# Side-chain swaps in a minibinder against dTTP/UTP pyrophosphatase

Target, dTTP/UTP pyrophosphatase from Akkermansia muciniphila: MIPPVILASQSPRRRELLEKTGIPFSIIVRDTEELKEASMPPQELCLHNAAAKAEAVFREHPDSTVIGADTLVFLEGFPLGKPEDEEEARSMLRKLSGRTHHVCTAVAIRSPLGMKNLAVLTEVTFRELTEKDIRHYMELVDVMDKAGSYAFQEHGEMIISSVRGDTDNVIGLPVRDVMKCLNGLGYRA

Starting minibinder, 65 residues: MLKLEDFKKENGKYFKSIEEIKKKYTIDFDDDVVAQLKVISKTGNTFVVGFDKEGDLVRMIQLFN

Modelled complex:
Amino acid sequence: MIPPVILASQSPRRRELLEKTGIPFSIIVRDTEELKEASMPPQELCLHNAAAKAEAVFREHPDSTVIGADTLVFLEGFPLGKPEDEEEARSMLRKLSGRTHHVCTAVAIRSPLGMKNLAVLTEVTFRELTEKDIRHYMELVDVMDKAGSYAFQEHGEMIISSVRGDTDNVIGLPVRDVMKCLNGLGYRA
Amino acid sequence: MLKLEDFKKENGKYFKSIEEIKKKYTIDFDDDVVAQLKVISKTGNTFVVGFDKEGDLVRMIQLFN
């Protein structure tokens, strides 16, 4: 019997992406102590947080396969978190304007056989944005709960000129890589 | 952002360039990955890291102890 799959995330975007696999799953989330700033590279921090989320749920569901995830946006190595107010959100969008940044999503897949923990990196390049473009975008998108003050899936064409790599990774879950890991554990759609 | 110069080979030495990897290490192919290496980060953690054809880091798989 293949263990049931649990997504350890409340992100609607990650739920929708995982649904594309056709593999049945449930959603169970537990509080974790996320590291927000540490003496480690952002990619390793992202891996740590994803693993912590998966492990917290796995402790209570040890006969399951648990998927944890964490996503970071960073420009030239500096993480861009959620803005504290609208002025910071505008500042972040100005910083990203006309430049290329990275999105890292880490996925931890914890099963009775052990854990597989991987990070996927995708390049995102913004269009050059005027103050009017930024104001208009912020009227359409609630940027306050978004790392880097943007969401690819919500009017992304207004602000993004190109993506190099996996677009699902930018949205919040690298489905292609997750599916490969699940296939290796015997899951089929 | 971790880059090639942030990793050591298993022999403790650093890679000289992405061109060294392209010439010497054809380990595996994935849709976006043309070179894949087992490396040690500055924090001492071990990874298999994957690079695309532009030489950019696109995958990190963490290995246990």

The site centred on a target strand running through Asn117, Ala119 and Leu121, whose backbone paired with the binder's third strand at Gln62, Met60 and Val58. Beside it, a target helix presented Gln43, Glu44 and Leu47 to the binder's sheet. The target's Arg164, Arg176, Asp177 and Lys180 supplied partners for salt bridges.

All structures and binding effects described here were computed, not measured. Each candidate was built on and compared with the current lead, the best design up to that point.

## S41Y+V58I+I61Q

With S41Y+V58I+I61Q, the modelled interaction got stronger, and this candidate became the current lead. On the binder's first strand, Ser41 had hydrogen-bonded to target Glu44, whereas the broader Tyr41 lay against both Pro41 and Glu44. On the third strand, Ile58 kept the backbone bond to target Leu121, and Gln61 settled against target Leu118, which Ile61 had only grazed. Binder Asn11 and Tyr14 also gained contacts with the target loop spanning Ser39 to Pro41. Wider surface coverage may explain the gain, although no swap was tested alone.

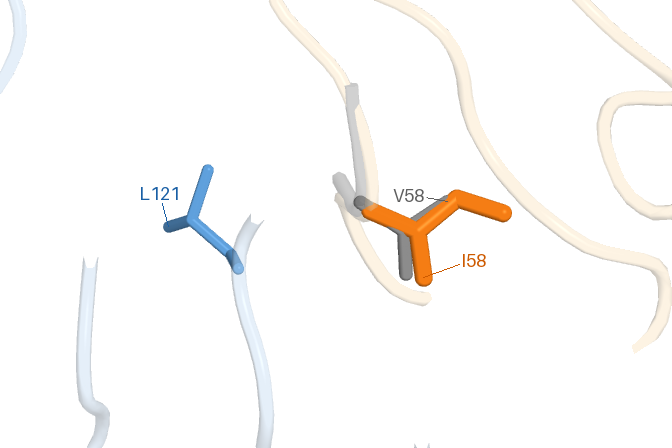
The V58I swap beside target Leu121, with the old side chain in gray, the new one in orange and the target in blue. The close-ups each come from a single predicted structure, whose polar contacts are dashed; a bond that most other predictions lack is treated as absent in the text.

## Q62Y

Q62Y caused a large predicted loss of binding and was dropped. Binder Gln62 had held target Asn117 through both backbone pairing and a further hydrogen bond, while Tyr62 made only a backbone hydrogen bond. The recently gained contacts of binder Asn11 and Tyr14 also disappeared. A slim, flexible amide probably suits the asparagine across the strand better than a rigid ring does.

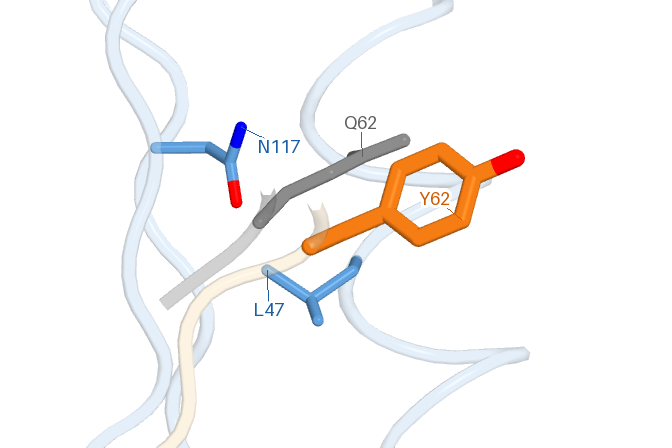
The Q62Y swap with target Leu47 and Asn117.

## D30Y+Y41H+R59V+M60H

The candidate carrying D30Y+Y41H+R59V+M60H ranked far lower, leaving the current lead in place. It could not be positioned reliably on the target, so its contacts are unknown. In the lead, binder Asp30 and Arg59 formed salt bridges with target Arg176 and Asp177, respectively. Binder Tyr41 covered target Pro41 and Glu44, and binder Met60 rested on target Gln43 and Leu47. Disturbing charge pairing and nonpolar contact together may have been too much for the interface.

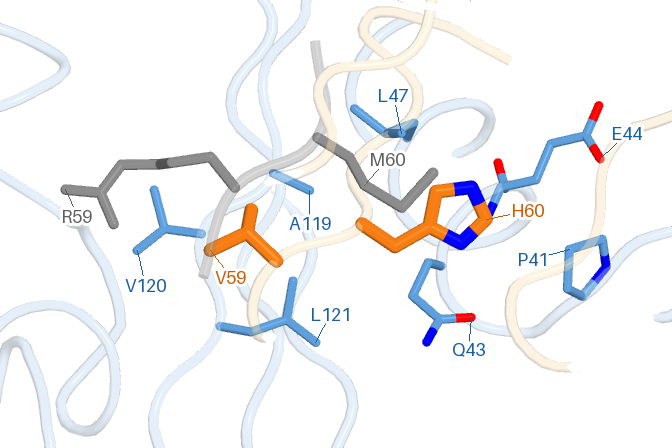
M60H and R59V laid onto the earlier design's pose, with target residues including Gln43, Leu47, Ala119 and Val120.

## E10D+Y14F+I58L

Computed binding went down with E10D+Y14F+I58L, and the swaps were discarded. In the binder's first helix, the shorter Asp10 lost the contact that Glu10 had made with target Gly77. Binder Tyr14 had lain along target Ser39, Met40 and Pro41, but Phe14, lacking the hydroxyl, found no lasting partner. The hydrogen bond from binder Thr43 to target Glu44 was also lost. Because Leu58 preserved the backbone bond to target Leu121, the cost may have come from outside the paired strands.

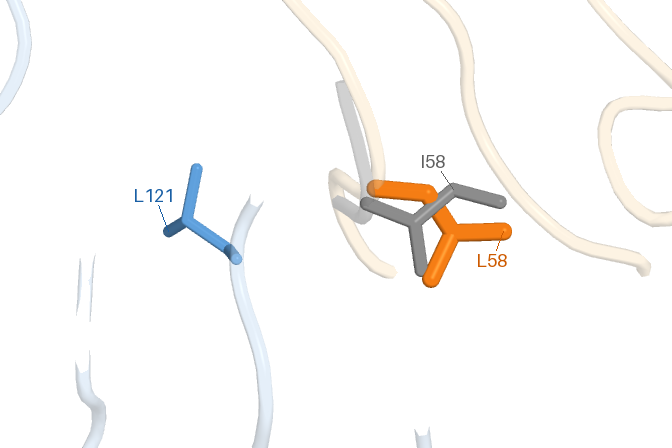
The I58L swap next to target Leu121.

## D56T

D56T left computed binding about the same, and the current lead was retained. Asp56, in the loop before the binder's third strand, had formed a salt bridge with target Arg164 while sitting near the like charge of target Glu123. Neutral Thr56 hydrogen-bonded to Arg164 instead. Giving up an attraction and relieving a repulsion plausibly cancelled out.

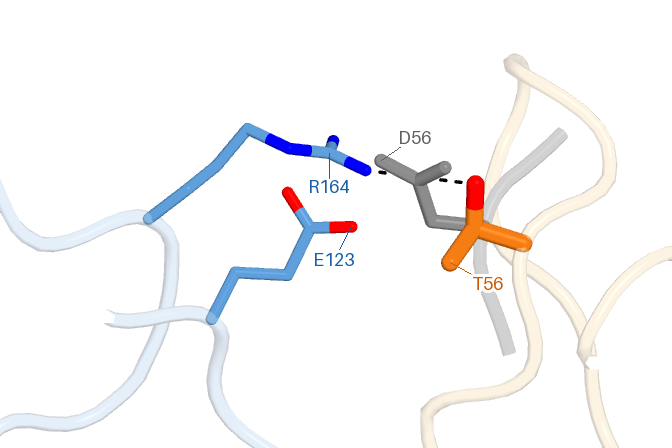
The D56T swap with target Glu123 and Arg164.

## E10D+N11Y+R59N+F64M

E10D+N11Y+R59N+F64M was expected to reduce affinity sharply and was not kept. Binder Arg59 had stretched across target Leu118 and Val120 to pair with Asp177, whereas the short, neutral Asn59 reached only Leu118. Binder Phe64 had leaned on target Met115 and Asn117, but Met64 merely brushed Met115. Asp10 made only faint contact, and the salt bridge from binder Asp52 to target Arg164 vanished. Binder Tyr11 gained contacts with target Pro42, Gln43, Phe74 and Gly77, which apparently could not make up for these losses.

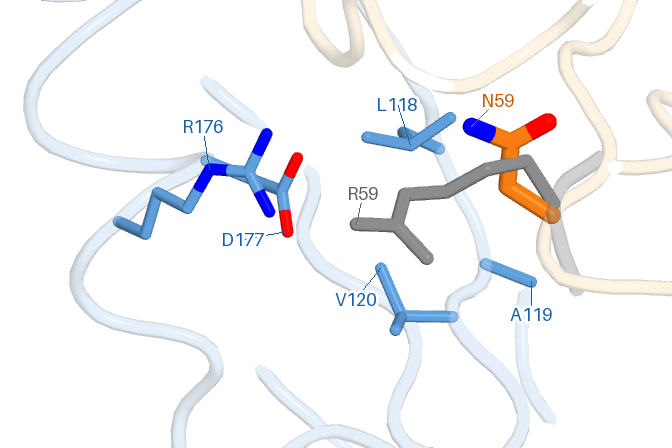
The R59N swap with target Leu118, Ala119, Val120, Arg176 and Asp177.

## M60A

The modelled interaction got weaker with M60A, so methionine stayed. Binder Ala60 still paired with the backbone of target Ala119 and touched Gln43, but it no longer reached Leu47. This single swap suggests that position 60 does two jobs: its backbone joins the target strand, while a long nonpolar side chain covers the neighbouring helix.

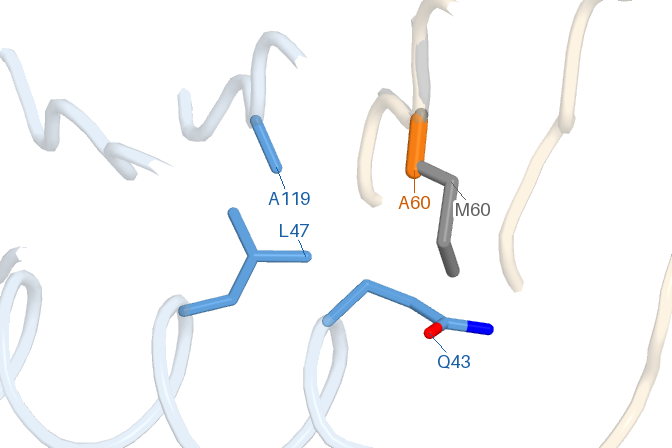
The M60A swap with target Gln43, Leu47 and Ala119.

## F47Y

F47Y brought a predicted gain and was carried into the current lead. On the binder's second strand, Phe47 had rested against target Glu44 and Leu47. Tyr47 kept that arrangement and added a hydrogen bond to Glu44. The hydroxyl is the likely source of the gain, since it can donate to a carboxylate while the ring continues to cover the leucine.

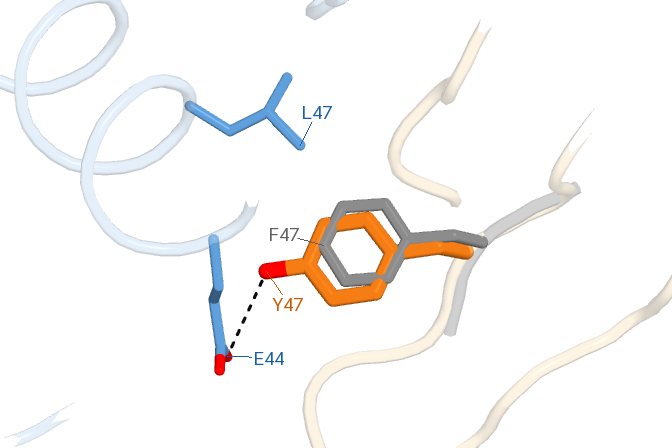
The F47Y swap with target Glu44 and Leu47.

## M1E

M1E ranked lower and was set aside. The binder's N-terminal Met1 had made a backbone hydrogen bond to target Glu123, while Glu1 held no stable contact. Repulsion between the glutamates may have displaced the terminus. Binder Asn11 and Tyr14 also lost contacts around target Pro41, so the effect may not have been purely local.

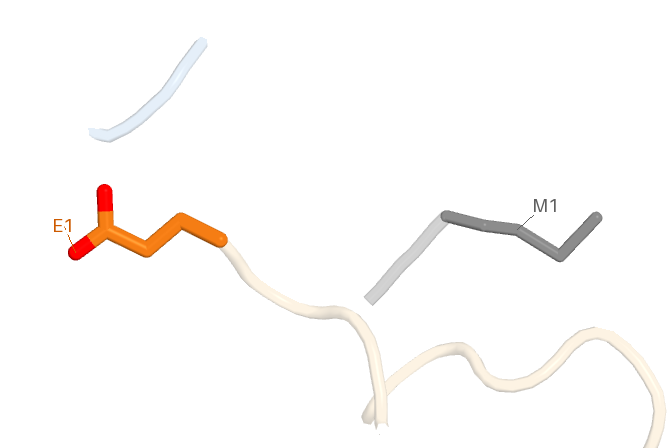
The M1E swap, with the old binder laid onto the new pose and no target residue near enough to draw.

## L2H+I18R+D32T

Computed binding went up with L2H+I18R+D32T, making this candidate the current lead. Binder Leu2 had only skimmed the target, whereas His2 sat against target His102. Position 18, in the binder's second helix, had no steady contact before or after, and Thr32 gave up a marginal one with target Arg176.

Elsewhere, binder Thr26 and Asp28 gained backbone hydrogen bonds to target Lys116 and Lys180, respectively, while binder Met1, Asn11 and Tyr14 lost contacts. The benefit could have come from the loop holding Thr26 and Asp28 as readily as from the histidine.

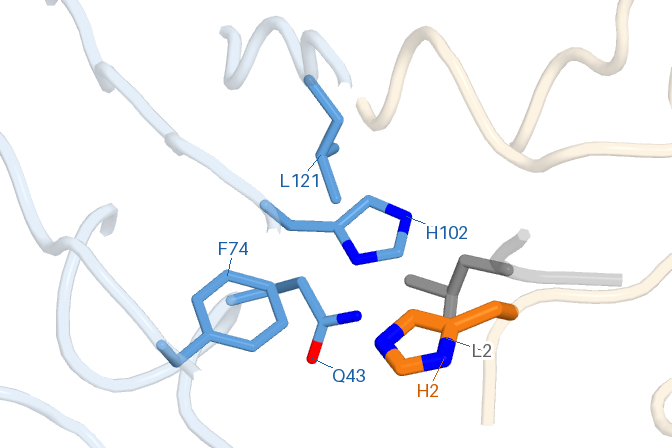
The L2H swap with target Gln43, Phe74, His102 and Leu121.

## D28V+T43I+R59H

A large predicted loss followed D28V+T43I+R59H, and the candidate was rejected. No dependable bound arrangement emerged, leaving only the old contacts to interpret. Binder Asp28 had formed a salt bridge with target Lys180, Thr43 a hydrogen bond with target Glu44, and Arg59 a salt bridge with target Asp177. Valine and isoleucine side chains cannot make such bonds, and histidine is shorter than arginine and mostly neutral. The combined loss of polar partners is a likely cause.

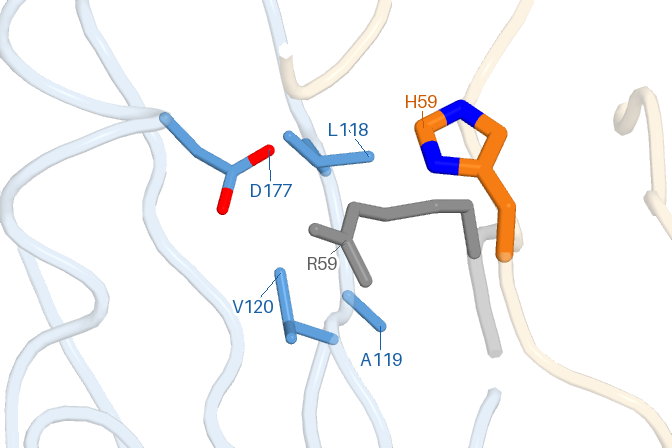
R59H laid onto the earlier design's pose, with target Leu118, Ala119, Val120 and Asp177.

## H2L+T26G+I40T+D56T

H2L+T26G+I40T+D56T was expected to enhance affinity, and all four swaps entered the current lead. The restored binder Leu2 now nestled against target Phe74 as well as His102. Thr56 again traded the salt bridge with target Arg164 for a hydrogen bond and removed a negative charge near Glu123. Gly26 lost the backbone bond to target Lys116, and binder position 40 remained without a steady contact. Binder Arg59 fitted more closely against target Asp177, although binder Lys3 came near the like charge of Arg164.

The source of the gain is uncertain. D56T alone had been neutral earlier, and swaps in both directions at position 2 appeared in improved candidates.

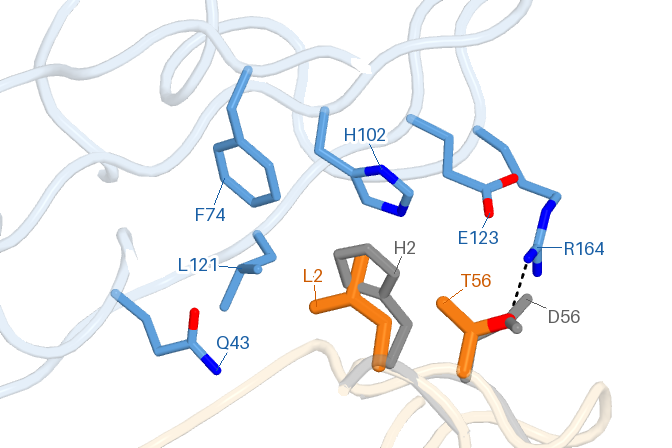
H2L and D56T with target residues including Phe74, His102, Glu123 and Arg164.

## V49A

With V49A, the modelled interaction was essentially unchanged, and the swap was not adopted. Neither valine nor alanine at this position on the binder's second strand made a lasting target contact, which is consistent with the neutral result.

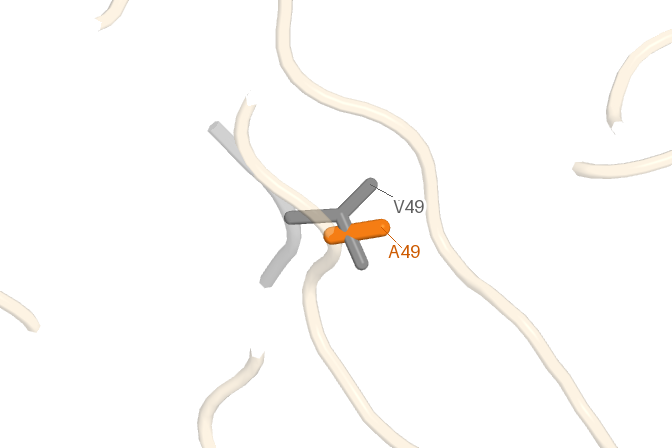
The V49A swap, with no target residue close enough to be shown.

## N45M+L57H+I58V

N45M+L57H+I58V ranked lower than the current lead and went no further. Asn45, on the binder's second strand, had hydrogen-bonded to target Glu44, which nonpolar Met45 scarcely reached. Binder His57 kept leucine's contacts with target Gln43 and Leu121 and added a hydrogen bond to Gln43, while Val58 maintained the strand pairing. Binder Arg59 lost close contact with target Leu118 and Asp177. That loosening and the missing Glu44 bond may have outweighed the additions.

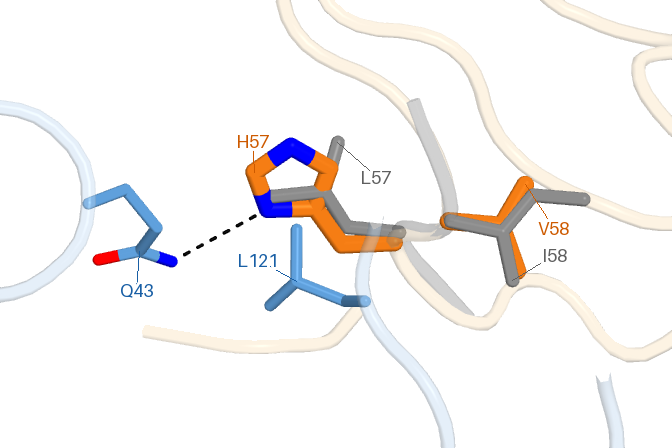
L57H and I58V with target Gln43 and Leu121.

## D28K+N45H+F64Q

D28K+N45H+F64Q weakened the modelled interaction, so the current lead stood. Reversing the charge at binder position 28 removed the salt bridge with target Lys180, although Lys28 made a backbone hydrogen bond to it. His45 did not reproduce asparagine's bond to target Glu44, and Gln64 lost the contacts that the phenylalanine ring had made with target Met115 and Asn117. Any of these changes could have contributed.

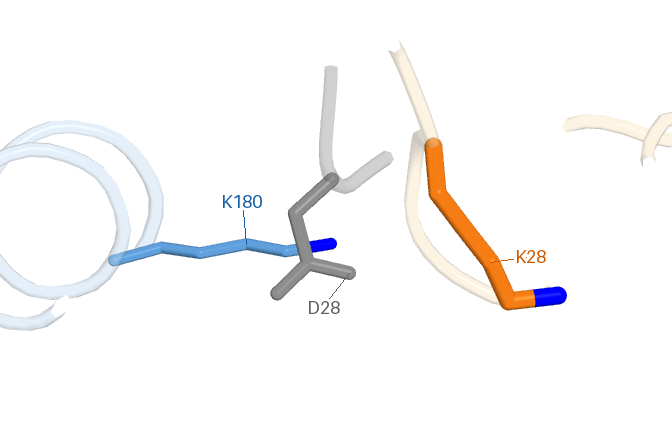
The D28K swap beside target Lys180.

## The resulting design

The best design came from the H2L+T26G+I40T+D56T candidate. It ranked far higher than the start and had a confidently predicted interface. With position 2 back at leucine, its net changes were I18R+T26G+D32T+I40T+S41Y+F47Y+D56T+V58I+I61Q.

Final sequence: MLKLEDFKKENGKYFKSREEIKKKYGIDFDDTVVAQLKVTYKTGNTYVVGFDKEGTLIRMQQLFN

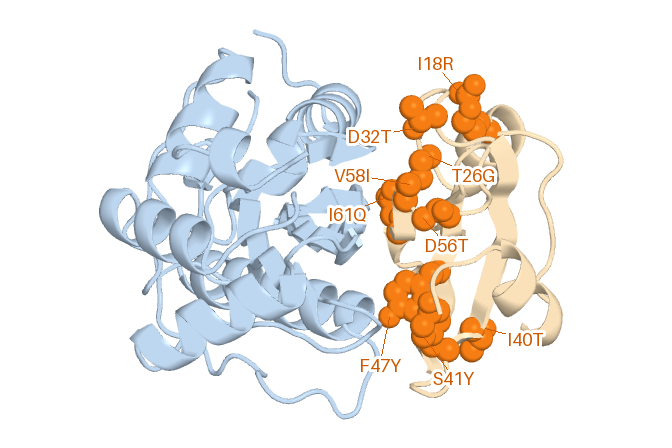
The whole final complex, with the target in pale blue, the binder in pale orange and side chains that differ from the start as orange spheres.

## What this target wants from a binder

The predictions favored a binder strand whose positions 58, 60 and 62 paired with the backbone of target Leu121, Ala119 and Asn117. Single swaps gave the clearest side-chain preferences: a long nonpolar Met60 reaching target Leu47, the amide of Gln62 facing target Asn117, and Tyr47 offering both a ring and a hydroxyl to the target helix.

Combined swaps gave less direct support for the rest. Every candidate that replaced binder Arg59 ranked far lower, which points to a long, positive side chain crossing target Leu118 and Val120 to Asp177. Around target Glu44, the favored design placed an aromatic Tyr41 and the hydrogen-bonding Thr43 and Asn45. It also kept an acidic Asp28 near target Lys180 and an aromatic Phe64 against target Met115. Binder position 56 accepted aspartate or threonine, and position 49 valine or alanine.

The predictions argued against tyrosine at binder position 62, alanine at 60 and glutamate at the N terminus. More tentatively, they disfavored replacing Arg59 or Asn45, even in candidates that gained new contacts elsewhere.